Student: The target is a SUF system NifU family Fe-S cluster assembly protein from Archaea, possibly one domain of it, and the binder is an 87-residue minibinder.
Target sequence: MTDSEMQIQVILDHYKDPRNYGEIKNETVSITEANPVCGDTLHFSLLIEGGILADIKFMGQGCSISQASASMLTESVKGKQVSWIKKLKPEFVLEMIGIELGPAREKCALLSYNTLMKALKPYE
Starting binder: DDELKEFILRLFSFLQRKKKAFKEFPEKFLRKTAYNIAYLNFKKFLPSFSDENIKKIAKIFVKYFFDDPEDLKKNPEKYAKEFKKYR

Here is the predicted structure of the unmutated complex.
């Protein structure tokens, strides 16, 4: 099996069994973003307590890349300090996807990153 | 035999690259992620093995990947022989 084949199994797992799927009822902030190129949507609910992302959940519709990206990203950042999360670069999410993508698919992968960073912008 | 040994080395190299890319994360998170990756890929590579036994193989692989990576890298045939017992 190649590295790409190994990584595709990870992507499919996150697409079919998404982590942190749902909505938080007592959230600090929620945000919905859409990608006009692929038509995907993501809704993030965040609970921020004392500068820590205490809980995060997402809902959405779209391609396997955007949904798997949201699943991987939320799993990676849950419980972390907001200041640390805000230092993450887009390449962090592209590396989690771990396969080469064309420009349109990169926008699908980065929907989760852009949505999270917009939600976190006013927080420390 | 040779295929399982080669697969073990490829998975080792893949996980080493992922570990390096995500070195800022706590080891507990990295172990959980590595286990999921190992489980999924052993399941794909060994479709005739039971799911319960694939879980055991993945657990052993990840244990040594973190606790004694040099032994795993240098002696993949030893681990291939061990894993075949779970057929």
């Amino acid at each position: 099996m190649t590295d790409s084949e190994m990584q595709i199994q990870v992507i499919l797992d996150h697409y079919k069994d998404p982590r942190n799927y749902g909505e938080i009822k007592n959230e600090t902030v929620s945000i919905t973003e859409a990608n006009p190129v692929c038509g995907d949507t993501l809704h993030f609910s965040l609970l921020i307590e004392g500068g820590i992302l205490a809980d995060i959940k997402f809902m959405g519709q779209g391609c396997s890349i955007s949904q798997a990206s949201a699943s991987m990203l939320t799993e990676s950042v849950k419980g972390k300090q907001v200041s640390w999360i805000k230092k993450l670069k887009p390449e962090f999410v592209l590396e989690m996807i771990g396969i080469e993508l064309g420009p349109a698919r990169e926008k699908c992968a980065l929907l989760s990153y852009n949505t999270l960073m917009k939600a976190l912008k006013p927080y420390e | 035999d040779d295929e399982l040994k080669e697969f073990i080395l490829r998975l080792f190299s893949f996980l080493q690259r992922k570990k390096k890319a995500f070195k800022e994360f706590p080891e507990k998170f990295l172990r959980k992620t590595a286990y999921n990756i190992a489980y999924l890929n052993f399941k794909k590579f060994l479709p005739s093995f039971s799911d319960e036994n694939i879980k055991k193989i993945a657990k052993i692989f990840v244990k040594y990947f973190f606790d004694d990576p040099e032994d795993l890298k240098k002696n993949p045939e030893k681990y291939a022989k061990e894993f075949k017992k779970y057929r």
How does the starting design sit?

Tutor: Proteins of this family help assemble iron-sulfur clusters. The binder lays two helices against the target. On helix 1, binder F7, L11 and F14 pack on target M6, with F14 also reaching D3 and Q7. Binder R17 forms a salt bridge with target D3, K18 hydrogen-bonds to Q7, and F22 packs on F92, E95 and M96. In the loop, F25 sits against S76, W84 and F92. On helix 2, F29 meets E75, I37 meets V10, L40 covers Q9 and D13, and N41 touches M6. Keep in mind that both the structures and the verdicts here are computed; nothing has been measured.

Student: Round one brings F14R, F22K and N41E. What happens when two aromatics and an asparagine all become charged?

Tutor: The triple mutant is predicted to bind much more weakly, so the starting design remains the incumbent. F14 and F22 hold greasy contacts along helix 1, and N41 packs on target M6 from helix 2. With the new side chains, the model finds no reliable placement for the binder. A likely reason is that charge is a poor substitute for hydrophobic packing, though the three mutations can't be separated.

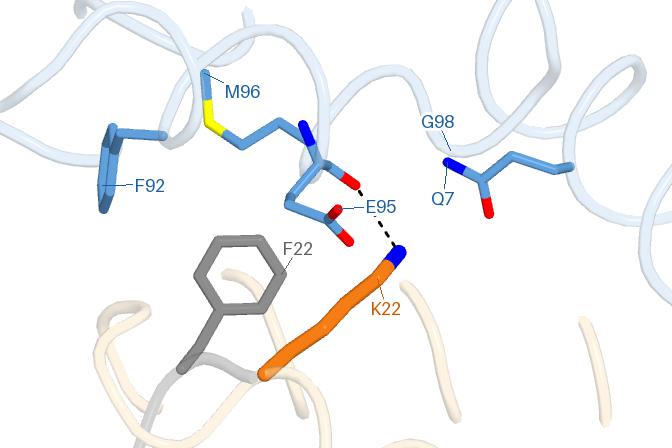
Binder F22K, with the old side chain in gray, the new one in orange and target residues Q7, F92, E95, M96 and G98 in blue. Each close-up shows one of several predicted models, with close polar atoms joined by dashes; a bond that most other predictions lack is treated as absent in the text.

Student: Next, F22R and N41L go onto the starting design. Does the pair help?

Tutor: A large predicted gain, and both mutations carry forward in a new incumbent. L41 packs on target M6 as N41 did, and adds Q9. Nearby, L40 picks up V10. R22, however, keeps only a faint contact with M96 where F22 had packed on three residues, and a few other contacts disappear. Leucine's greasy side chain plausibly suits M6 better than asparagine's polar one, but the pair was tested together, so neither mutation can claim the credit.

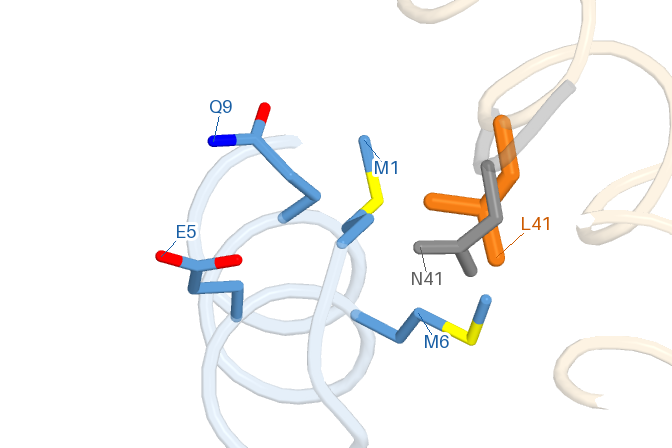
Binder N41L beside target residues M1, E5, M6 and Q9.

Student: Now R10H on helix 1, F25L in the loop and L40N on helix 2. How does this trio do?

Tutor: It is far inferior by the score, and the incumbent stays. H10 actually improves on R10's loose contacts, with hydrogen bonds to target D3 and the backbone of M1. But the whole pose shifts: L25 now meets E75 instead of S76, W84 and F92, and N40 only grazes Q9, where L40 packed on Q9, V10 and D13. Losing that hydrophobic contact with V10 may matter more than the new hydrogen bonds.

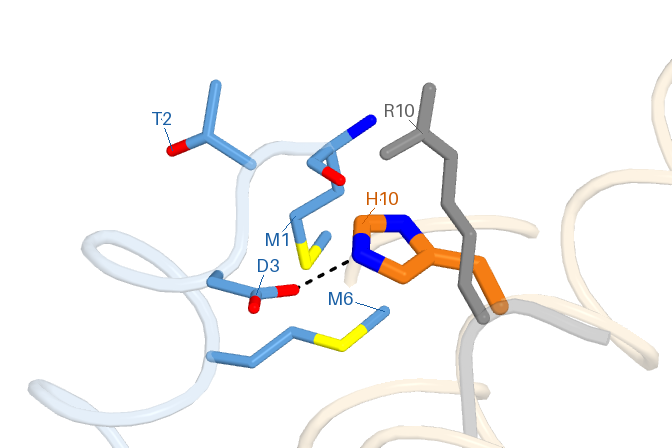
Binder R10H near target residues M1, T2, D3 and M6.

Student: Round four tries A21K, F25L and F29Y. Is that an improvement?

Tutor: No, the trio is expected to reduce affinity, though less drastically than the previous one. Y29 keeps F29's packing on target E75 and S76 and adds a hydrogen bond to S76. The weak spots are elsewhere: K21 loses A21's snug contact with E95, and L25 touches W84 only lightly and no longer reaches F92. The smaller side chain at 25 may leave that pocket underfilled here, but the three mutations are not separated.

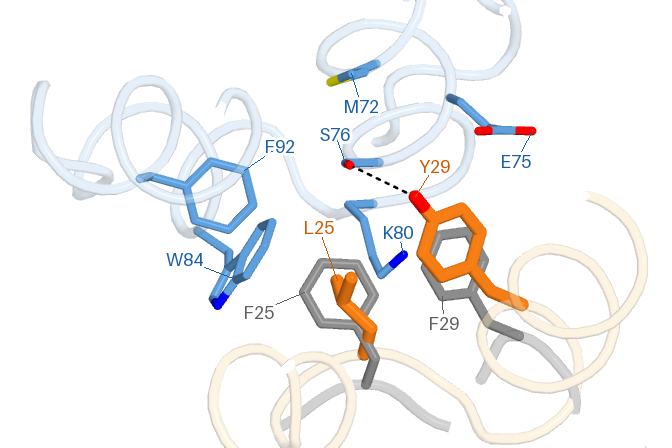
Binder F25L and F29Y near target residues M72, E75, S76, K80, W84 and F92.

Student: What about two histidines, F14H and L41H, facing target M6 from both helices?

Tutor: That is predicted to diminish binding severely. In the incumbent, F14 packs on target M6, Q7 and V10, while L41 packs on M6 and Q9. Once both are histidine, the model has no trustworthy pose to offer. Histidine is more polar than either residue it replaces, which probably suits a methionine-centered patch poorly.

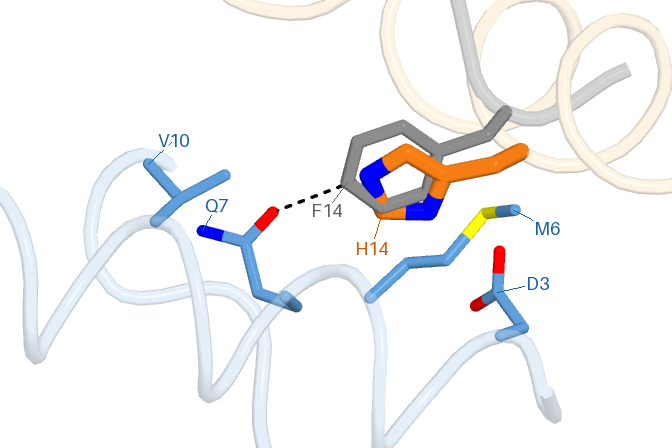
Binder F14H beside target residues D3, M6, Q7 and V10.

Student: Then keep the same two positions greasy: F14I and L41I?

Tutor: Again a large predicted loss, with no dependable placement. Both isoleucines are hydrophobic, so greasiness alone evidently isn't enough for this pair. Isoleucine is smaller than phenylalanine and has no ring, which may leave target M6, Q7 and V10 less well covered at position 14. The contribution of L41I is unknown.

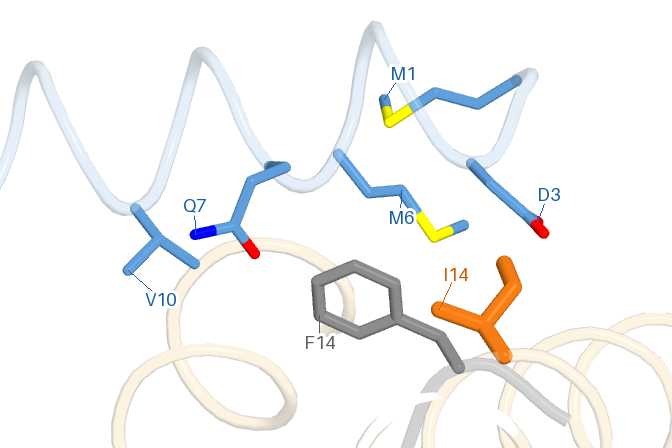
Binder F14I beside target residues M1, D3, M6, Q7 and V10.

Student: Round seven swaps in F7M, F29V and L41V. All of them stay hydrophobic, so does the interface hold?

Tutor: A pose survives, but this version is predicted to bind far more weakly. M7 and V41 both move from target M6 to M1, and V29 only brushes E75 where F29 packed on E75 and S76. A21 loses E95, and F25 loses W84 and F92. Valine is smaller than both residues it replaces, so lost contact area is a reasonable guess. The incumbent is unchanged.

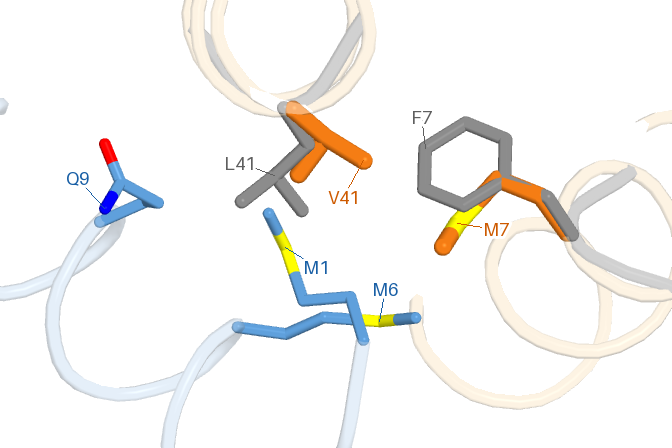
Binder L41V and F7M near target residues M1, M6 and Q9, with the old binder laid onto the new pose.

Student: How about F14P in the middle of helix 1, with K44R on helix 2?

Tutor: The pair is far inferior by the score. F14's packing on target M6, Q7 and V10 and K44's contact with Q9 both vanish along with any confident placement. Proline tends to disrupt helices, so F14P is the likelier culprit, though K44R is not tested alone here.

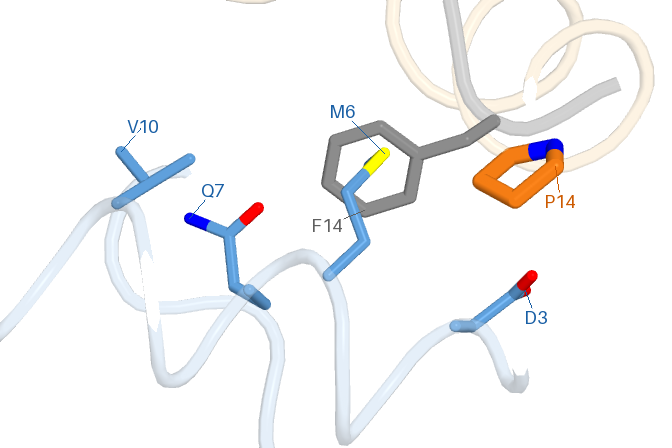
Binder F14P beside target residues D3, M6, Q7 and V10.

Student: Next come E24N in the loop, and I37T and L40F on helix 2. Your verdict?

Tutor: Expected affinity drops sharply. In the incumbent, E24 packs on target W84, I37 on V10, and L40 on Q9, V10 and D13; none of these can be confirmed for the new side chains, because the pose is unreliable. Threonine is more polar than isoleucine, a plausible handicap against V10, but the blame can't be divided among three mutations.

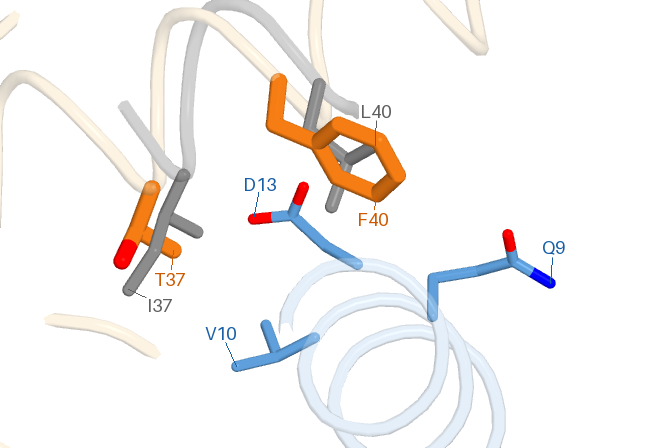
Binder L40F and I37T near target residues Q9, V10 and D13.

Student: And K18Q with L40E, one mutation on each helix?

Tutor: A large predicted loss, and once more no settled pose. K18 gives up its hydrogen bond to target Q7 in the process, and L40 its packing on Q9, V10 and D13. Glutamate brings a negative charge close to D13, which is also negative, so repulsion is a fair suspicion.

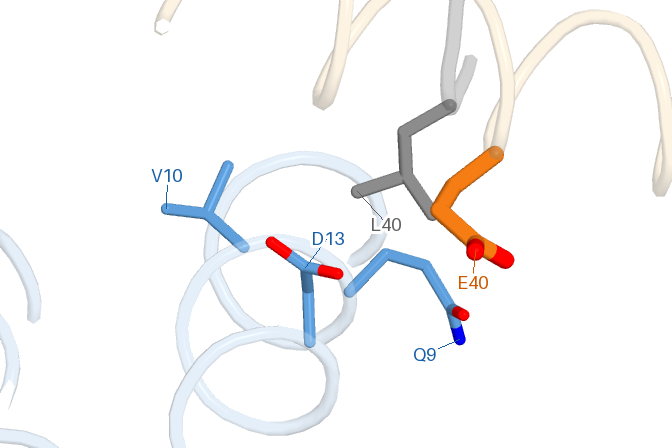
Binder L40E near target residues Q9, V10 and D13.

Student: Round eleven offers L11Y, R17H and I37W. Do bigger rings on both helices help?

Tutor: They don't: the trio is predicted to bind much more weakly, without a reliable pose. L11 had little to lose, merely grazing target M6. R17 had its salt bridge with D3, and I37 its packing on V10. Histidine is a less dependable positive charge than arginine, and tryptophan is much bulkier than isoleucine; either could hurt.

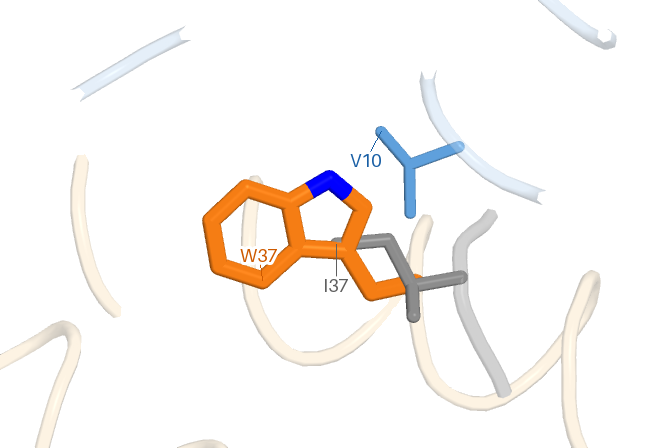
Binder I37W beside target residue V10.

Student: Now F14I returns, this time with K18H and L41M. Does the new company change things?

Tutor: Not for the better; the predicted loss is large again. The incumbent's contacts from F14 to target M6, Q7 and V10, from K18 to Q7, and from L41 to M6 and Q9 all go unconfirmed. Both rounds with I14 fare badly, in keeping with a need for a ring there, but each also changes L41.

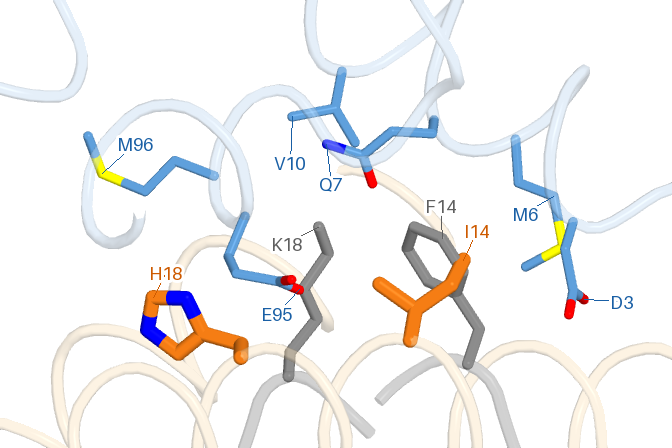
Binder F14I and K18H near target residues D3, M6, Q7, V10, E95 and M96.

Student: What if K18F and A21E change the middle of helix 1?

Tutor: Binding is predicted to diminish greatly. F18 finds no lasting contact on the target, so K18's hydrogen bond to Q7 is gone. E21 only skims target E95, where A21 packed well. Two negative charges facing each other there would be expected to repel.

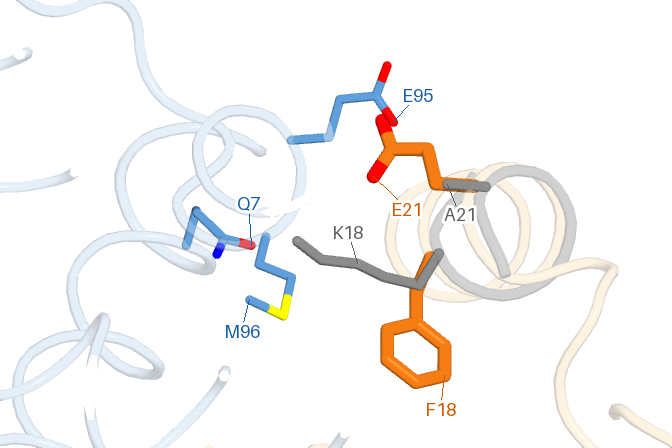
Binder K18F and A21E near target residues Q7, E95 and M96.

Student: And L40Q with K44N, further along helix 2?

Tutor: This one is far inferior by the score, even though N44 keeps its packing on target Q9 and adds a hydrogen bond to it. Q40 retains D13 but loses Q9 and V10. A polar glutamine is probably a poor partner for V10, and the extra hydrogen bond doesn't appear to compensate.

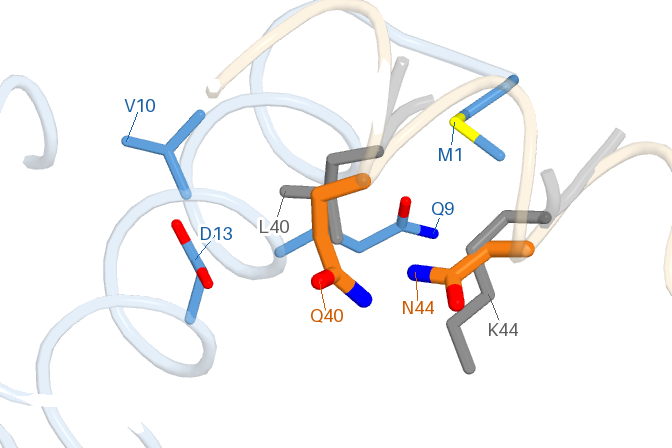
Binder L40Q and K44N near target residues M1, Q9, V10 and D13.

Student: Round fifteen pairs F25V in the loop with I37L on helix 2. Where does that land?

Tutor: Well below the incumbent in predicted binding. L37 still packs on target V10, but V25 has no steady contact, giving up S76, W84 and F92. F7 and L11 gain packing on M1 and M6, while L41 loses Q9. Valine is probably too small to fill phenylalanine's place in the loop.

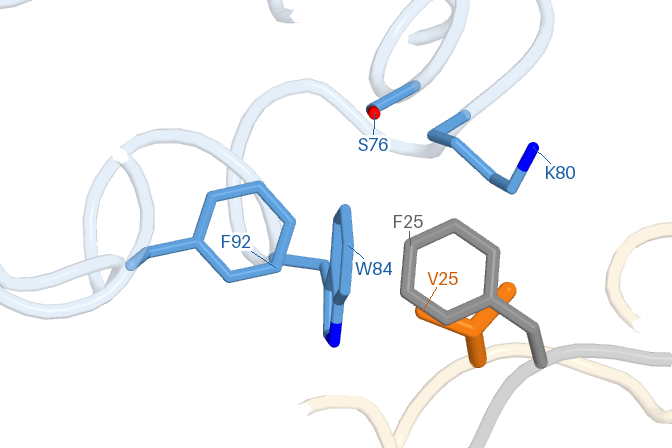
Binder F25V near target residues S76, K80, W84 and F92.

Student: Then F14Y, E24A and F29K, which touch helix 1, the loop and helix 2?

Tutor: The score hardly moves, so the incumbent keeps its place and none of the three is carried forward. Y14 still packs on target M6 and Q7, trades V10 for D3, and gains a hydrogen bond to Q7. A24 loses W84, and K29 swaps packing on E75 and S76 for a hydrogen bond to the backbone of E75. Gains and losses may cancel; tyrosine at least keeps a large ring at position 14.

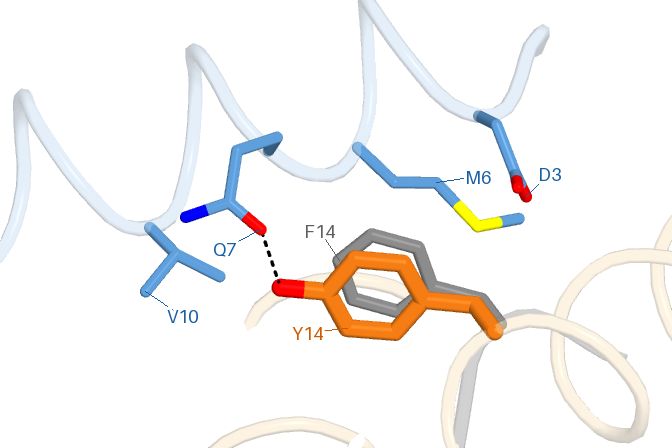
Binder F14Y beside target residues D3, M6, Q7 and V10.

Student: L40F comes back, now with K44R. Any better?

Tutor: It remains a large predicted loss, although this time a pose can be read. F40 holds on to target Q9 and D13 but drops V10, while R44 replaces K44's packing on Q9 with a hydrogen bond. Phenylalanine may simply be too bulky to sit as leucine does, but the contact changes look modest for so big a fall.

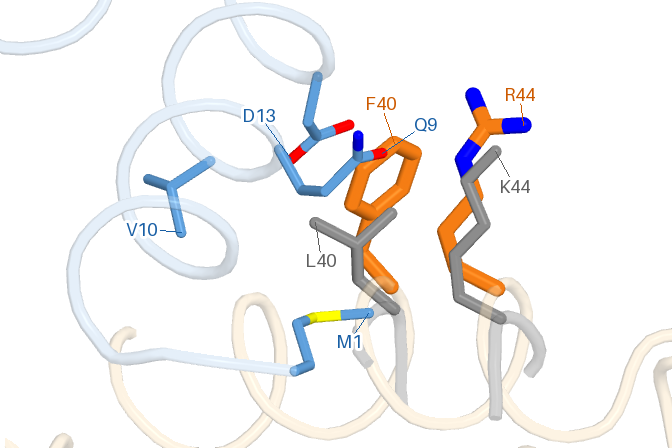
Binder L40F and K44R near target residues M1, Q9, V10 and D13.

Student: Round eighteen makes R22F, F25L and P26D together. What does the model say?

Tutor: It is predicted to bind far more tightly, and all three mutations enter a new incumbent alongside L41. F22 packs on target F92, E95 and M96 again, where R22 barely reached M96. L25 keeps W84 and F92, losing only S76. D26 forms a salt bridge with K80, where P26 had no steady contact. Opposite charges at 26 and 80 and a greasy ring at 22 both make sense as contributors, but the round doesn't isolate either.

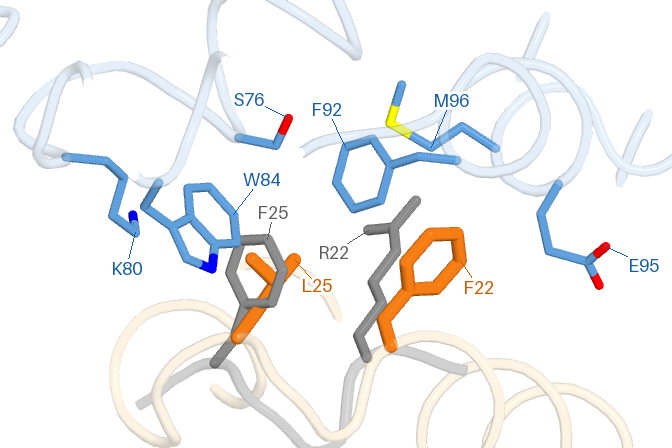
Binder F25L and R22F near target residues S76, K80, W84, F92, E95 and M96.

Student: On top of that, R10Y and L41M?

Tutor: Expected affinity falls a long way, and the incumbent stands. M41 packs on target M6 and Q9 just as L41 does, and Y10 keeps faint contacts with M1 and D3 as well as M6, losing only T2. These contacts don't explain the size of the drop.

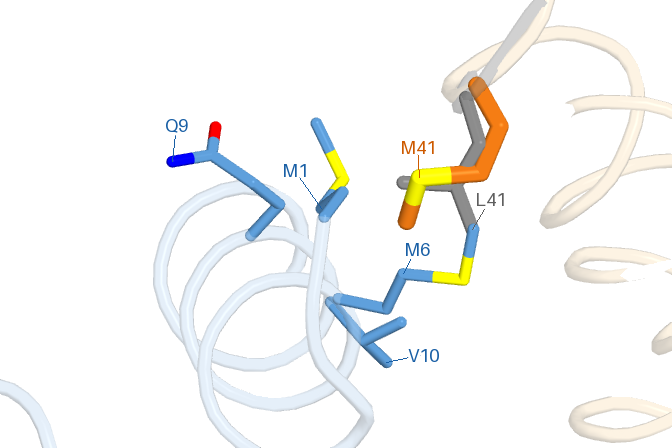
Binder L41M near target residues M1, M6, Q9 and V10.

Student: So which design finishes on top?

Tutor: The round-eighteen design, which is predicted to bind far more tightly than the starting one. It differs by F25L, P26D and N41L; position 22 is back to its original phenylalanine.
Final binder: DDELKEFILRLFSFLQRKKKAFKELDEKFLRKTAYNIAYLLFKKFLPSFSDENIKKIAKIFVKYFFDDPEDLKKNPEKYAKEFKKYR

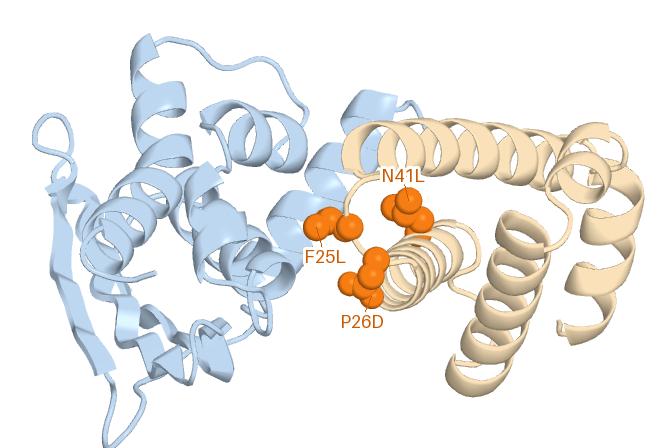
The whole final complex, with the target in pale blue, the binder in pale orange and the side chains that differ from the start as orange spheres.

Student: What does this target want from a binder, then?

Tutor: Every round combines mutations, so these are leanings rather than proofs. The predictions favor a large ring at binder position 14 over target M6, Q7 and V10: phenylalanine serves, tyrosine roughly holds level in its combination, and arginine, histidine, isoleucine and proline all appear in losing sets. Leucine is favored at 40 and 41, against Q9, V10, D13 and M6; every replacement tried for either leucine comes with a predicted loss. Isoleucine at 37 suits V10.

Around the other end, the best design has phenylalanine at 22 against F92, E95 and M96, although R22 also appears in an improved design. Leucine at 25 depends on its company: it belongs to two losing sets and to the best design, where D26 pairs with K80. A small alanine at 21 looks preferable beside E95, since both lysine and glutamate there lose contact.

For polar partners, keep a positive charge at 17 for D3 and lysine at 18 for Q7. Above all, avoid putting charged or polar side chains where the binder covers M6 and V10, avoid negative charge facing D13 or E95, and don't count on a new hydrogen bond to repay lost hydrophobic packing.